# Nanobody mutations against a molybdopterin synthase sulfur carrier subunit

The target was the molybdopterin synthase sulfur carrier subunit from Bacteroidota.

Target sequence: MELLIFGSLTDIIGKNSLVLEAPNNTEQLKKSLLEQYPGLAQAHYFLAINKIMVHDNQPLQEGDVVALMPAFSGG

Starting nanobody, numbered sequentially along the chain: QVQLVESGGGLVQAGGSLRLSCAASRRLSEDDGMAWFRQAPGKEREFVAKIRWSRGTTTYGDSVKGRFTISRDKGKNTVYLQMDSLKPEDTAVYYCAANALYILSDSAEYYSYWGQGTQVTVSS

In silico complex, binder last:
Amino acid sequence: MELLIFGSLTDIIGKNSLVLEAPNNTEQLKKSLLEQYPGLAQAHYFLAINKIMVHDNQPLQEGDVVALMPAFSGG
Amino acid sequence: QVQLVESGGGLVQAGGSLRLSCAASRRLSEDDGMAWFRQAPGKEREFVAKIRWSRGTTTYGDSVKGRFTISRDKGKNTVYLQMDSLKPEDTAVYYCAANALYILSDSAEYYSYWGQGTQVTVSS
């Protein structure tokens, strides 16, 4: 799975992309990201899977491209 | 946050065996990656082996493949490195490392949590 990181999130994570074995789902991905990068606790972001924004827990598969995108307050 | 504590290092003759242990301070999750690295004096840290906690997927560095085995005991939150057929060039400080994501790269830069290291010395 490829993880693409955008905007201010690159300052927190220190990279613009990561290649990893896919977690089972997006909730697990968010938990693992927070554990690895505690600075994400202070950030608002959303996920897109293969260019489609997702709001609820979704399954992940190898070969997915997941984007972490900053969410601005006031949006 | 996770704290990692290595044990099992020591002095051993060439051809001998040692088992290293790495105990984690919290229950490891499905996506946690645990790895062993080693560093000899004056050298860069070298990848030794890694394991995905829940799935048991393993990867080995070329210099240890076939001689070293990484394993885990989920009940004890512990990762092991069984080192067989030890050679003098295996002499190093061995470090346990953890990543909450199973990153495909073997680079040390992706690991945020490190133990203090345990010395392994292999005499000829």

All structures and changes in binding described here were computed, and none was measured.

## CDR3 along the target's helix and strand

Trial 1 changed Asn99 to Gln in CDR3, where the asparagine only grazed the target's helical Gln36. The variant ranked better and became the reference. Gln99 still made little contact, but binder Arg55 gained a salt bridge to target Glu62, binder Leu101 shifted from target Leu20 to Leu33, and binder Ala100 stopped packing against target Ser32. The benefit may have come indirectly, from a resettling of the loops.

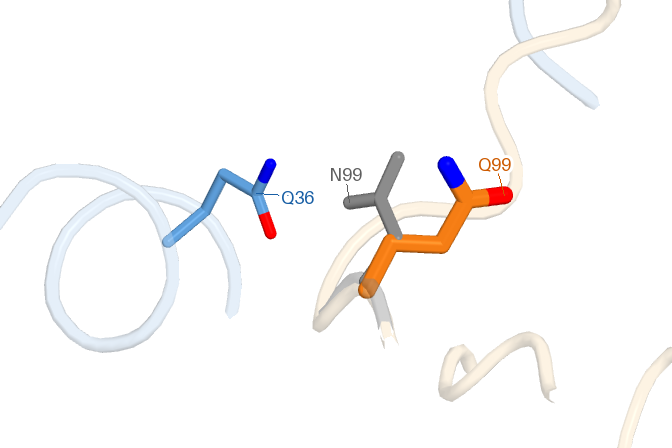
Asn99 to Gln beside target Gln36, with the old side chain in gray, the new one in orange and the target in blue. In every panel, a dashed line is a polar contact in that particular model; the description keeps to bonds found in a majority of the models.

Binder Leu104 shared a backbone hydrogen bond with Val19 of the target's strand and lay against Val19 and Leu20. Trial 2 mutated it to Lys. The ranking hardly moved, and Leu104 stayed. Lysine kept those contacts and also reached target Glu21, while binder Arg55 lost its bond to the backbone of target Ala22. The main chain seemed to matter more here than the side chain.

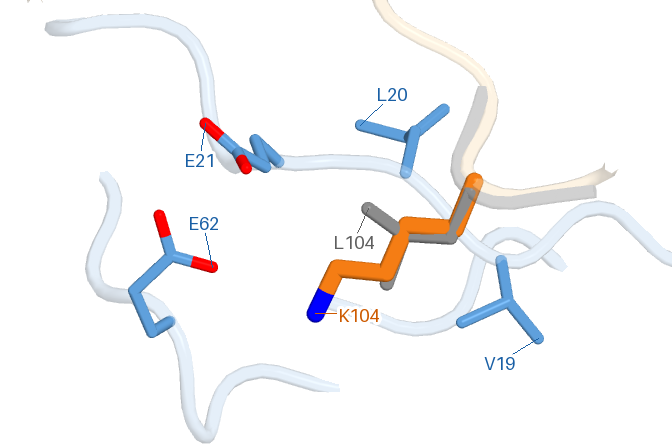
Leu104 to Lys, with target Val19, Leu20, Glu21 and Glu62.

In trial 3, Tyr113 to His replaced a CDR3 residue that hydrogen bonded to the backbone of target Glu35. By the model, the variant was about as likely to bind as the reference, and it was not kept. Histidine made no lasting contact with the target, so the tyrosine's bond probably contributed little.

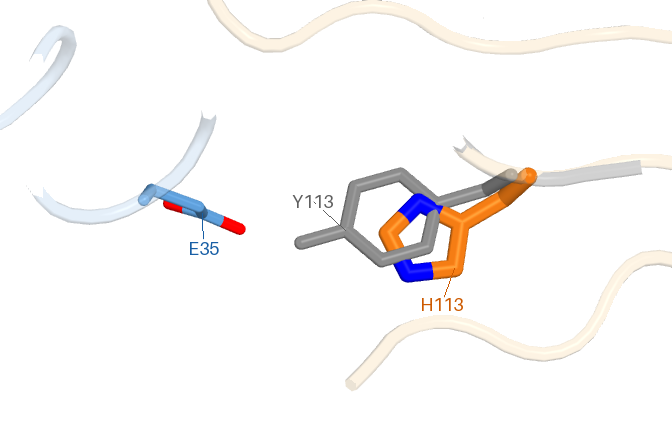
Tyr113 to His near target Glu35.

Trial 4 took Leu101 to Tyr, at a position nestled against Ser32, Leu33 and Gln36 of the target's helix. The result was a far poorer predicted binder and was discarded. The model could not place it on the target with confidence. A rigid ring with a polar tip may not fit the partly hydrophobic space that leucine occupied.

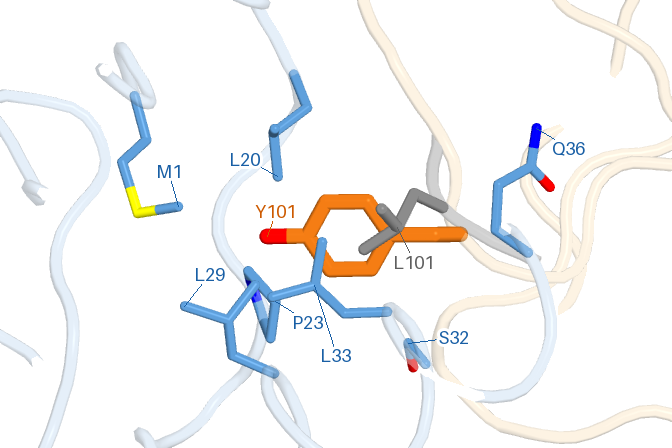
Leu101 to Tyr, laid onto the earlier design's pose, among target residues including Leu20, Leu29, Ser32, Leu33 and Gln36.

## CDR1 and CDR3 around the helix

Asp31 in CDR1 rested on target Pro23 and hydrogen bonded to target Ser32. Trial 5 lengthened it to Glu. The variant performed on a par with the reference in silico, so Asp31 remained. Glutamate kept the Pro23 contact, reached Gln28 and bonded to the backbone of Asn24 in place of Ser32. This polar patch apparently offered partners for either length of acid.

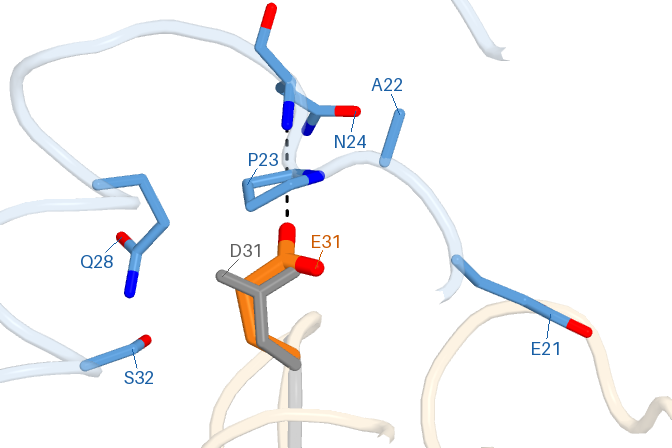
Asp31 to Glu, with target residues including Pro23, Asn24, Gln28 and Ser32.

Trial 6 changed Tyr110 to Leu. This CDR3 tyrosine lay against target Lys15 and Leu18, and its backbone bonded to target Gln36. The mutant ranked far worse and was dropped. The backbone bond survived, but the packing against both Lys15 and Leu18 disappeared. A broad aromatic face probably covered the lysine's aliphatic stem and the neighboring leucine in a way that a shorter, branched side chain could not.

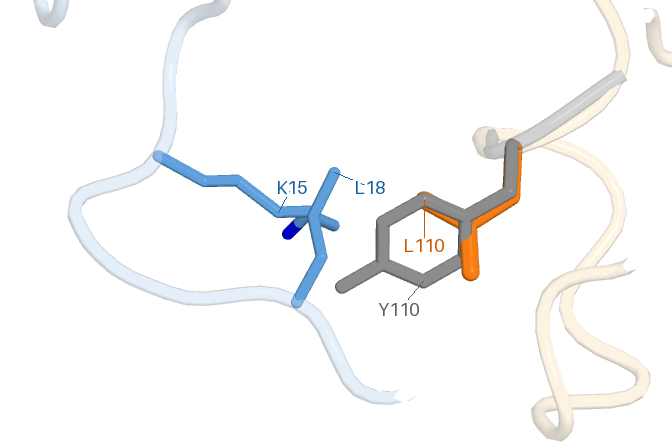
Tyr110 to Leu beside target Lys15 and Leu18.

For trial 7, the mutation was Ser112 to Tyr, at a CDR3 position hydrogen bonded to both the backbone and the side chain of target Gln36. It underperformed in silico and was set aside. Tyrosine lost that bonding and only brushed target Gln36 and Pro38. Its hydroxyl was likely held too far from the main chain to do the work of a compact polar group.

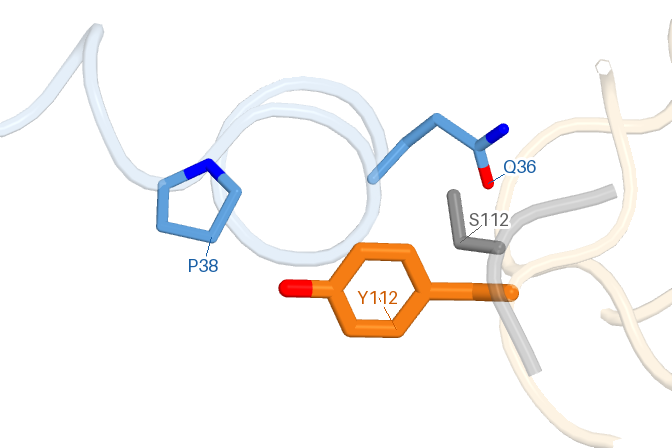
Ser112 to Tyr, with target Gln36 and Pro38.

Binder Ala100 sat against target Glu35 and Gln36, with a backbone hydrogen bond to the latter. Trial 8 enlarged it to Leu. The model rated the variant less likely to bind, and Ala100 was retained. Leucine kept the backbone bond and the Glu35 contact but no longer packed against Gln36. In CDR2, Arg52 and Arg55 lost their bonds to target Ala22, and Arg55 its salt bridge to Glu62. Extra bulk against the helix may have nudged the whole binder.

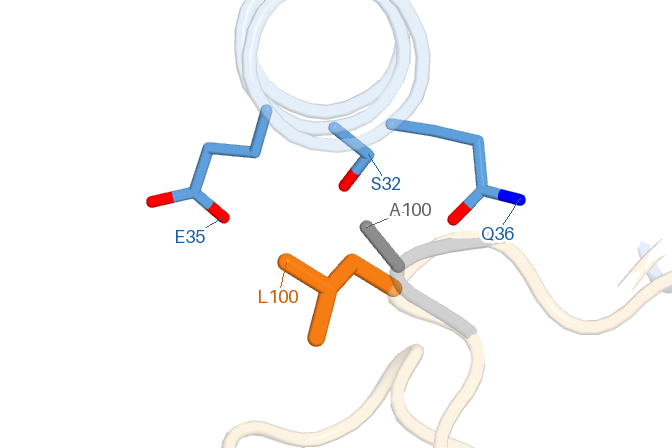
Ala100 to Leu, facing target Ser32, Glu35 and Gln36.

## The strand and Gln36

Trial 9 mutated Ile103 to Tyr, in the stretch of CDR3 paired with the target's strand, where isoleucine contacted Leu18. The variant ranked far below the reference and was abandoned. No reliable pose emerged, so its contacts could not be read. Isoleucine suits both an extended backbone and a leucine neighbor, whereas tyrosine may have been too large to let the strands meet.

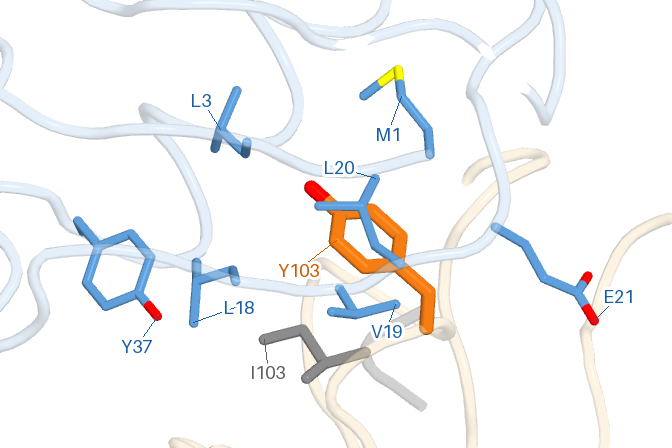
Ile103 to Tyr, overlaid on the earlier design's pose, with target residues including Leu3, Leu18, Leu20 and Tyr37.

Leu104 to Val, in trial 10, shortened the binder side chain lying over target Val19 and Leu20. Predicted binding was essentially unchanged, as was the reference. Valine preserved the packing and the backbone bond to Val19. Since lysine had also been tolerated, the position appeared to need the strand pairing and only some aliphatic cover.

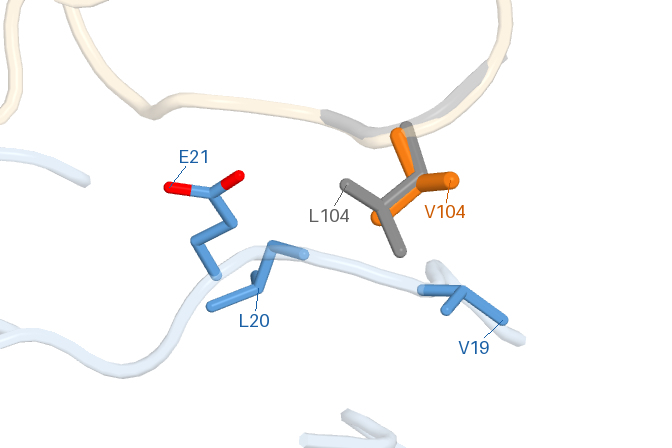
Leu104 to Val, with target Val19, Leu20 and Glu21.

Trial 11 changed Ser112, the binder's hydrogen-bonding partner for the backbone and side chain of target Gln36, to Asn. This was a better predicted binder and took over as the reference. Asparagine maintained the same bonds, and binder Asp31 gained packing against target Ser32. A short amide may meet Gln36 with better geometry than serine, without tyrosine's excess reach, though the contacts alone did not establish this.

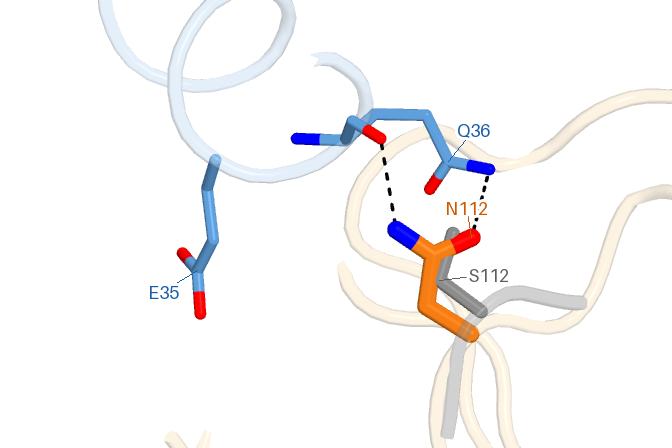
Ser112 to Asn beside target Glu35 and Gln36.

## Glu21 and neighboring patches

Trial 12 combined Arg26 to His in CDR1, Arg52 to His in CDR2 and Tyr102 to Lys in CDR3. Arg26 had formed a salt bridge with target Glu35. Arg52 had formed one with target Glu21 and bonded to the Ala22 backbone, while Tyr102 lay against Glu21 and paired with its backbone. The combination underperformed badly in silico, and none of it was kept. The complex could not be modelled confidently. Histidine is shorter than arginine and mostly uncharged, so lost salt bridges were a plausible cause, but no single mutation could be blamed.

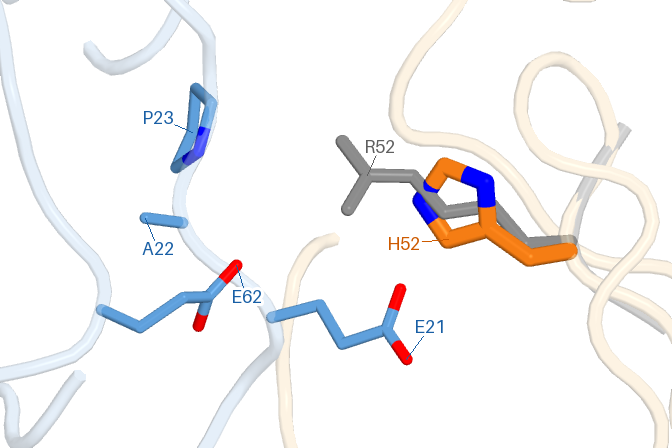
Arg52 to His, placed on the earlier design's pose, with target Glu21, Ala22, Pro23 and Glu62.

In trial 13, Tyr102 to Val removed the binder's ring from beside target Glu21. The variant was much less likely to bind, by the model, and was rejected. Valine still touched Glu21 and kept the backbone bond, but binder Arg55 lost its links to target Ala22 and Glu62, and binder Asp31 its packing against target Ser32. The ring may have helped to brace the neighboring loops.

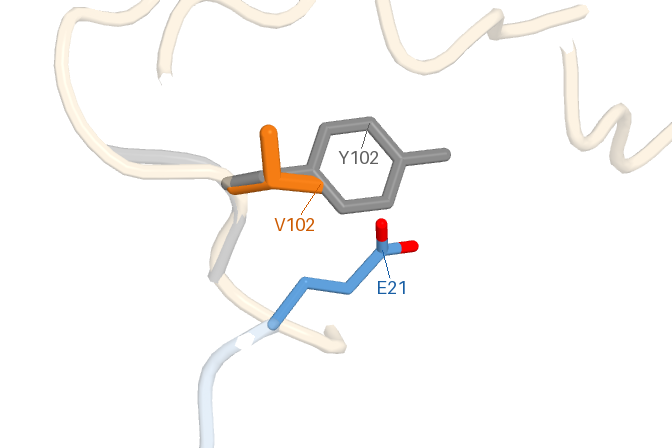
Tyr102 to Val next to target Glu21.

Trial 14 repeated Tyr110 to Leu, now with Asn112 present, again replacing the ring that covered target Lys15 and Leu18. It ranked worse, and the tyrosine stayed. As before, leucine held only the backbone bond to target Gln36. Seeing the same loss in both backgrounds strengthened the case for an aromatic residue here.

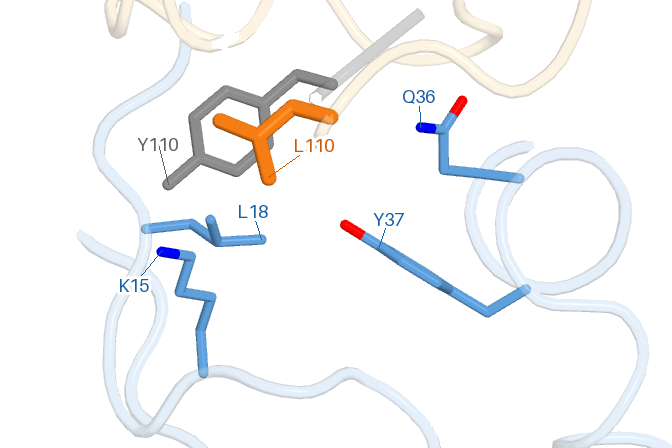
Tyr110 to Leu, with target Lys15, Leu18, Gln36 and Tyr37.

## Glu35 and the strand edge

Binder Asp32, in CDR1, had no persistent contact with the target. Trial 15 mutated it to Tyr. The variant outperformed the reference in silico and replaced it. Tyr32 both packed against and hydrogen bonded to target Glu35. The mutation probably helped by adding this contact and by removing a negative charge from the vicinity of the glutamate.

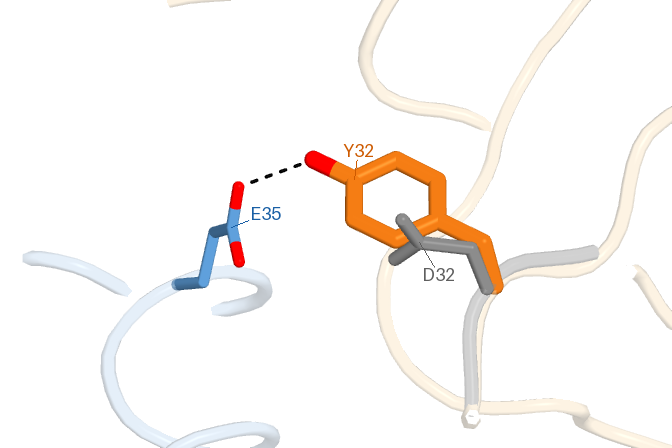
Asp32 to Tyr near target Glu35.

Trial 16, Tyr102 to Phe, removed only the hydroxyl from the binder ring lying against target Glu21. The variant ranked level with the reference and was not adopted. Phenylalanine kept both the packing and the backbone bond. Set beside the valine result, this suggested that the ring mattered and its hydroxyl did not.

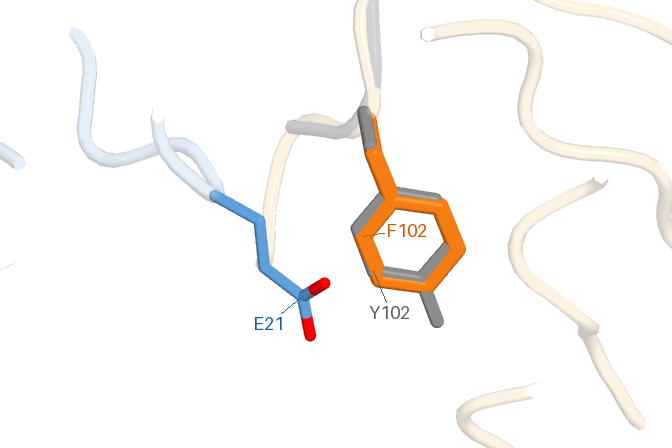
Tyr102 to Phe against target Glu21.

Trial 17 made Tyr32 to Asp, Gln99 to Asn and Leu104 to Lys together. In the reference, Tyr32 engaged target Glu35, Gln99 skimmed Gln36, and Leu104 lay over Val19 and Leu20. This gave a much poorer predicted binder, which was discarded. Asp32 put a like charge close to Glu35, and Asn99 remained a marginal contact. Lys104 gained a salt bridge to target Glu62, which evidently did not compensate. Because Lys104 alone had been neutral, the reversals of earlier gains were the likelier cause.

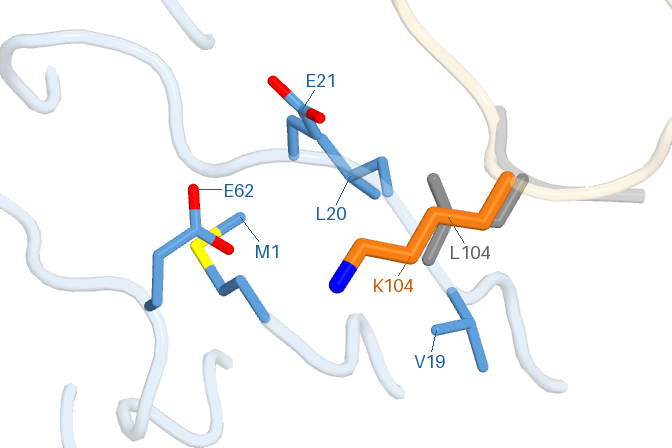
Leu104 to Lys, with target Met1, Val19, Leu20, Glu21 and Glu62.

Trial 18 brought together Tyr102 to Phe, Asp106 to Thr and Tyr110 to Phe, all in CDR3. Tyr102 lay against target Glu21, Asp106 had no stable target contact, and Tyr110 covered target Lys15 and Leu18. The variant ranked better and became the reference. Both phenylalanines kept the tyrosines' contacts, Thr106 stayed free of the target, and Thr57 in CDR2 gained a hydrogen bond to target Glu21. Phe102 alone had made no difference, but the gain could not be assigned to either of the other mutations or to their interplay.

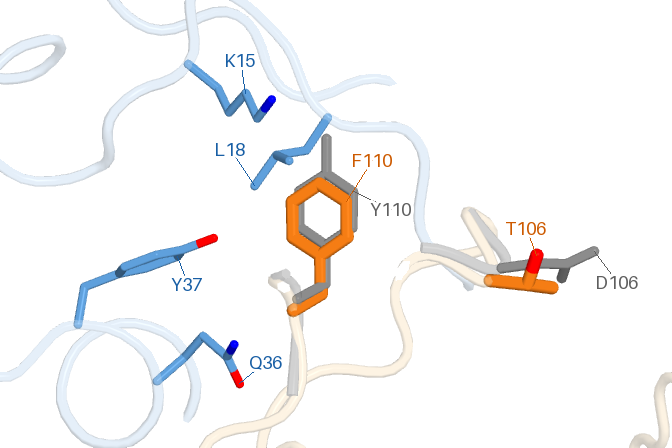
Tyr110 to Phe and Asp106 to Thr, with target Lys15, Leu18, Gln36 and Tyr37.

## The resulting interface

The best design was that of trial 18, carrying Tyr32, Gln99, Phe102, Thr106, Phe110 and Asn112. It ranked far better than the starting nanobody, and its interface was predicted with confidence.

Final sequence: QVQLVESGGGLVQAGGSLRLSCAASRRLSEDYGMAWFRQAPGKEREFVAKIRWSRGTTTYGDSVKGRFTISRDKGKNTVYLQMDSLKPEDTAVYYCAAQALFILSTSAEFYNYWGQGTQVTVSS

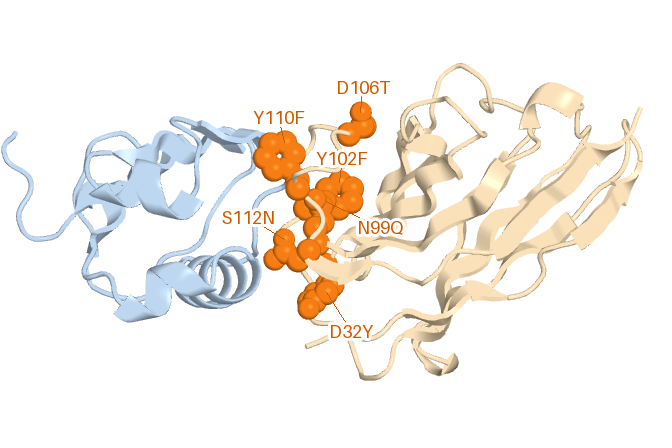
The whole final complex, with the target in pale blue, the binder in pale orange and the side chains that differ from the start as orange spheres.

The predictions favored a CDR3 that paired with the target's backbone at Val19 and Glu21, through binder positions 104 and 102, while also contacting the helix. Leu101 against target Leu20, Leu33 and Gln36, and Ile103 against target Leu18, both fared far better than tyrosine. Aromatic rings were preferred at binder position 102, against Glu21, and at 110, over Lys15 and Leu18, and neither appeared to need a hydroxyl. Around target Gln36, the model favored small Ala100, a compact polar residue at 112, with Asn the best tried, and Gln over Asn at 99.

The target's acidic residues were met by binder Arg26 and Tyr32 at Glu35, Arg52 at Glu21 and Arg55 at Glu62, although the arginines were never tested singly. Binder positions 31, 104 and 113 tolerated the substitutions tried. The predictions argued against added bulk at binder positions 100, 101, 103 and 112, against aliphatic replacements for the rings at 102 and 110, and against an acid at position 32, close to the target's Glu35.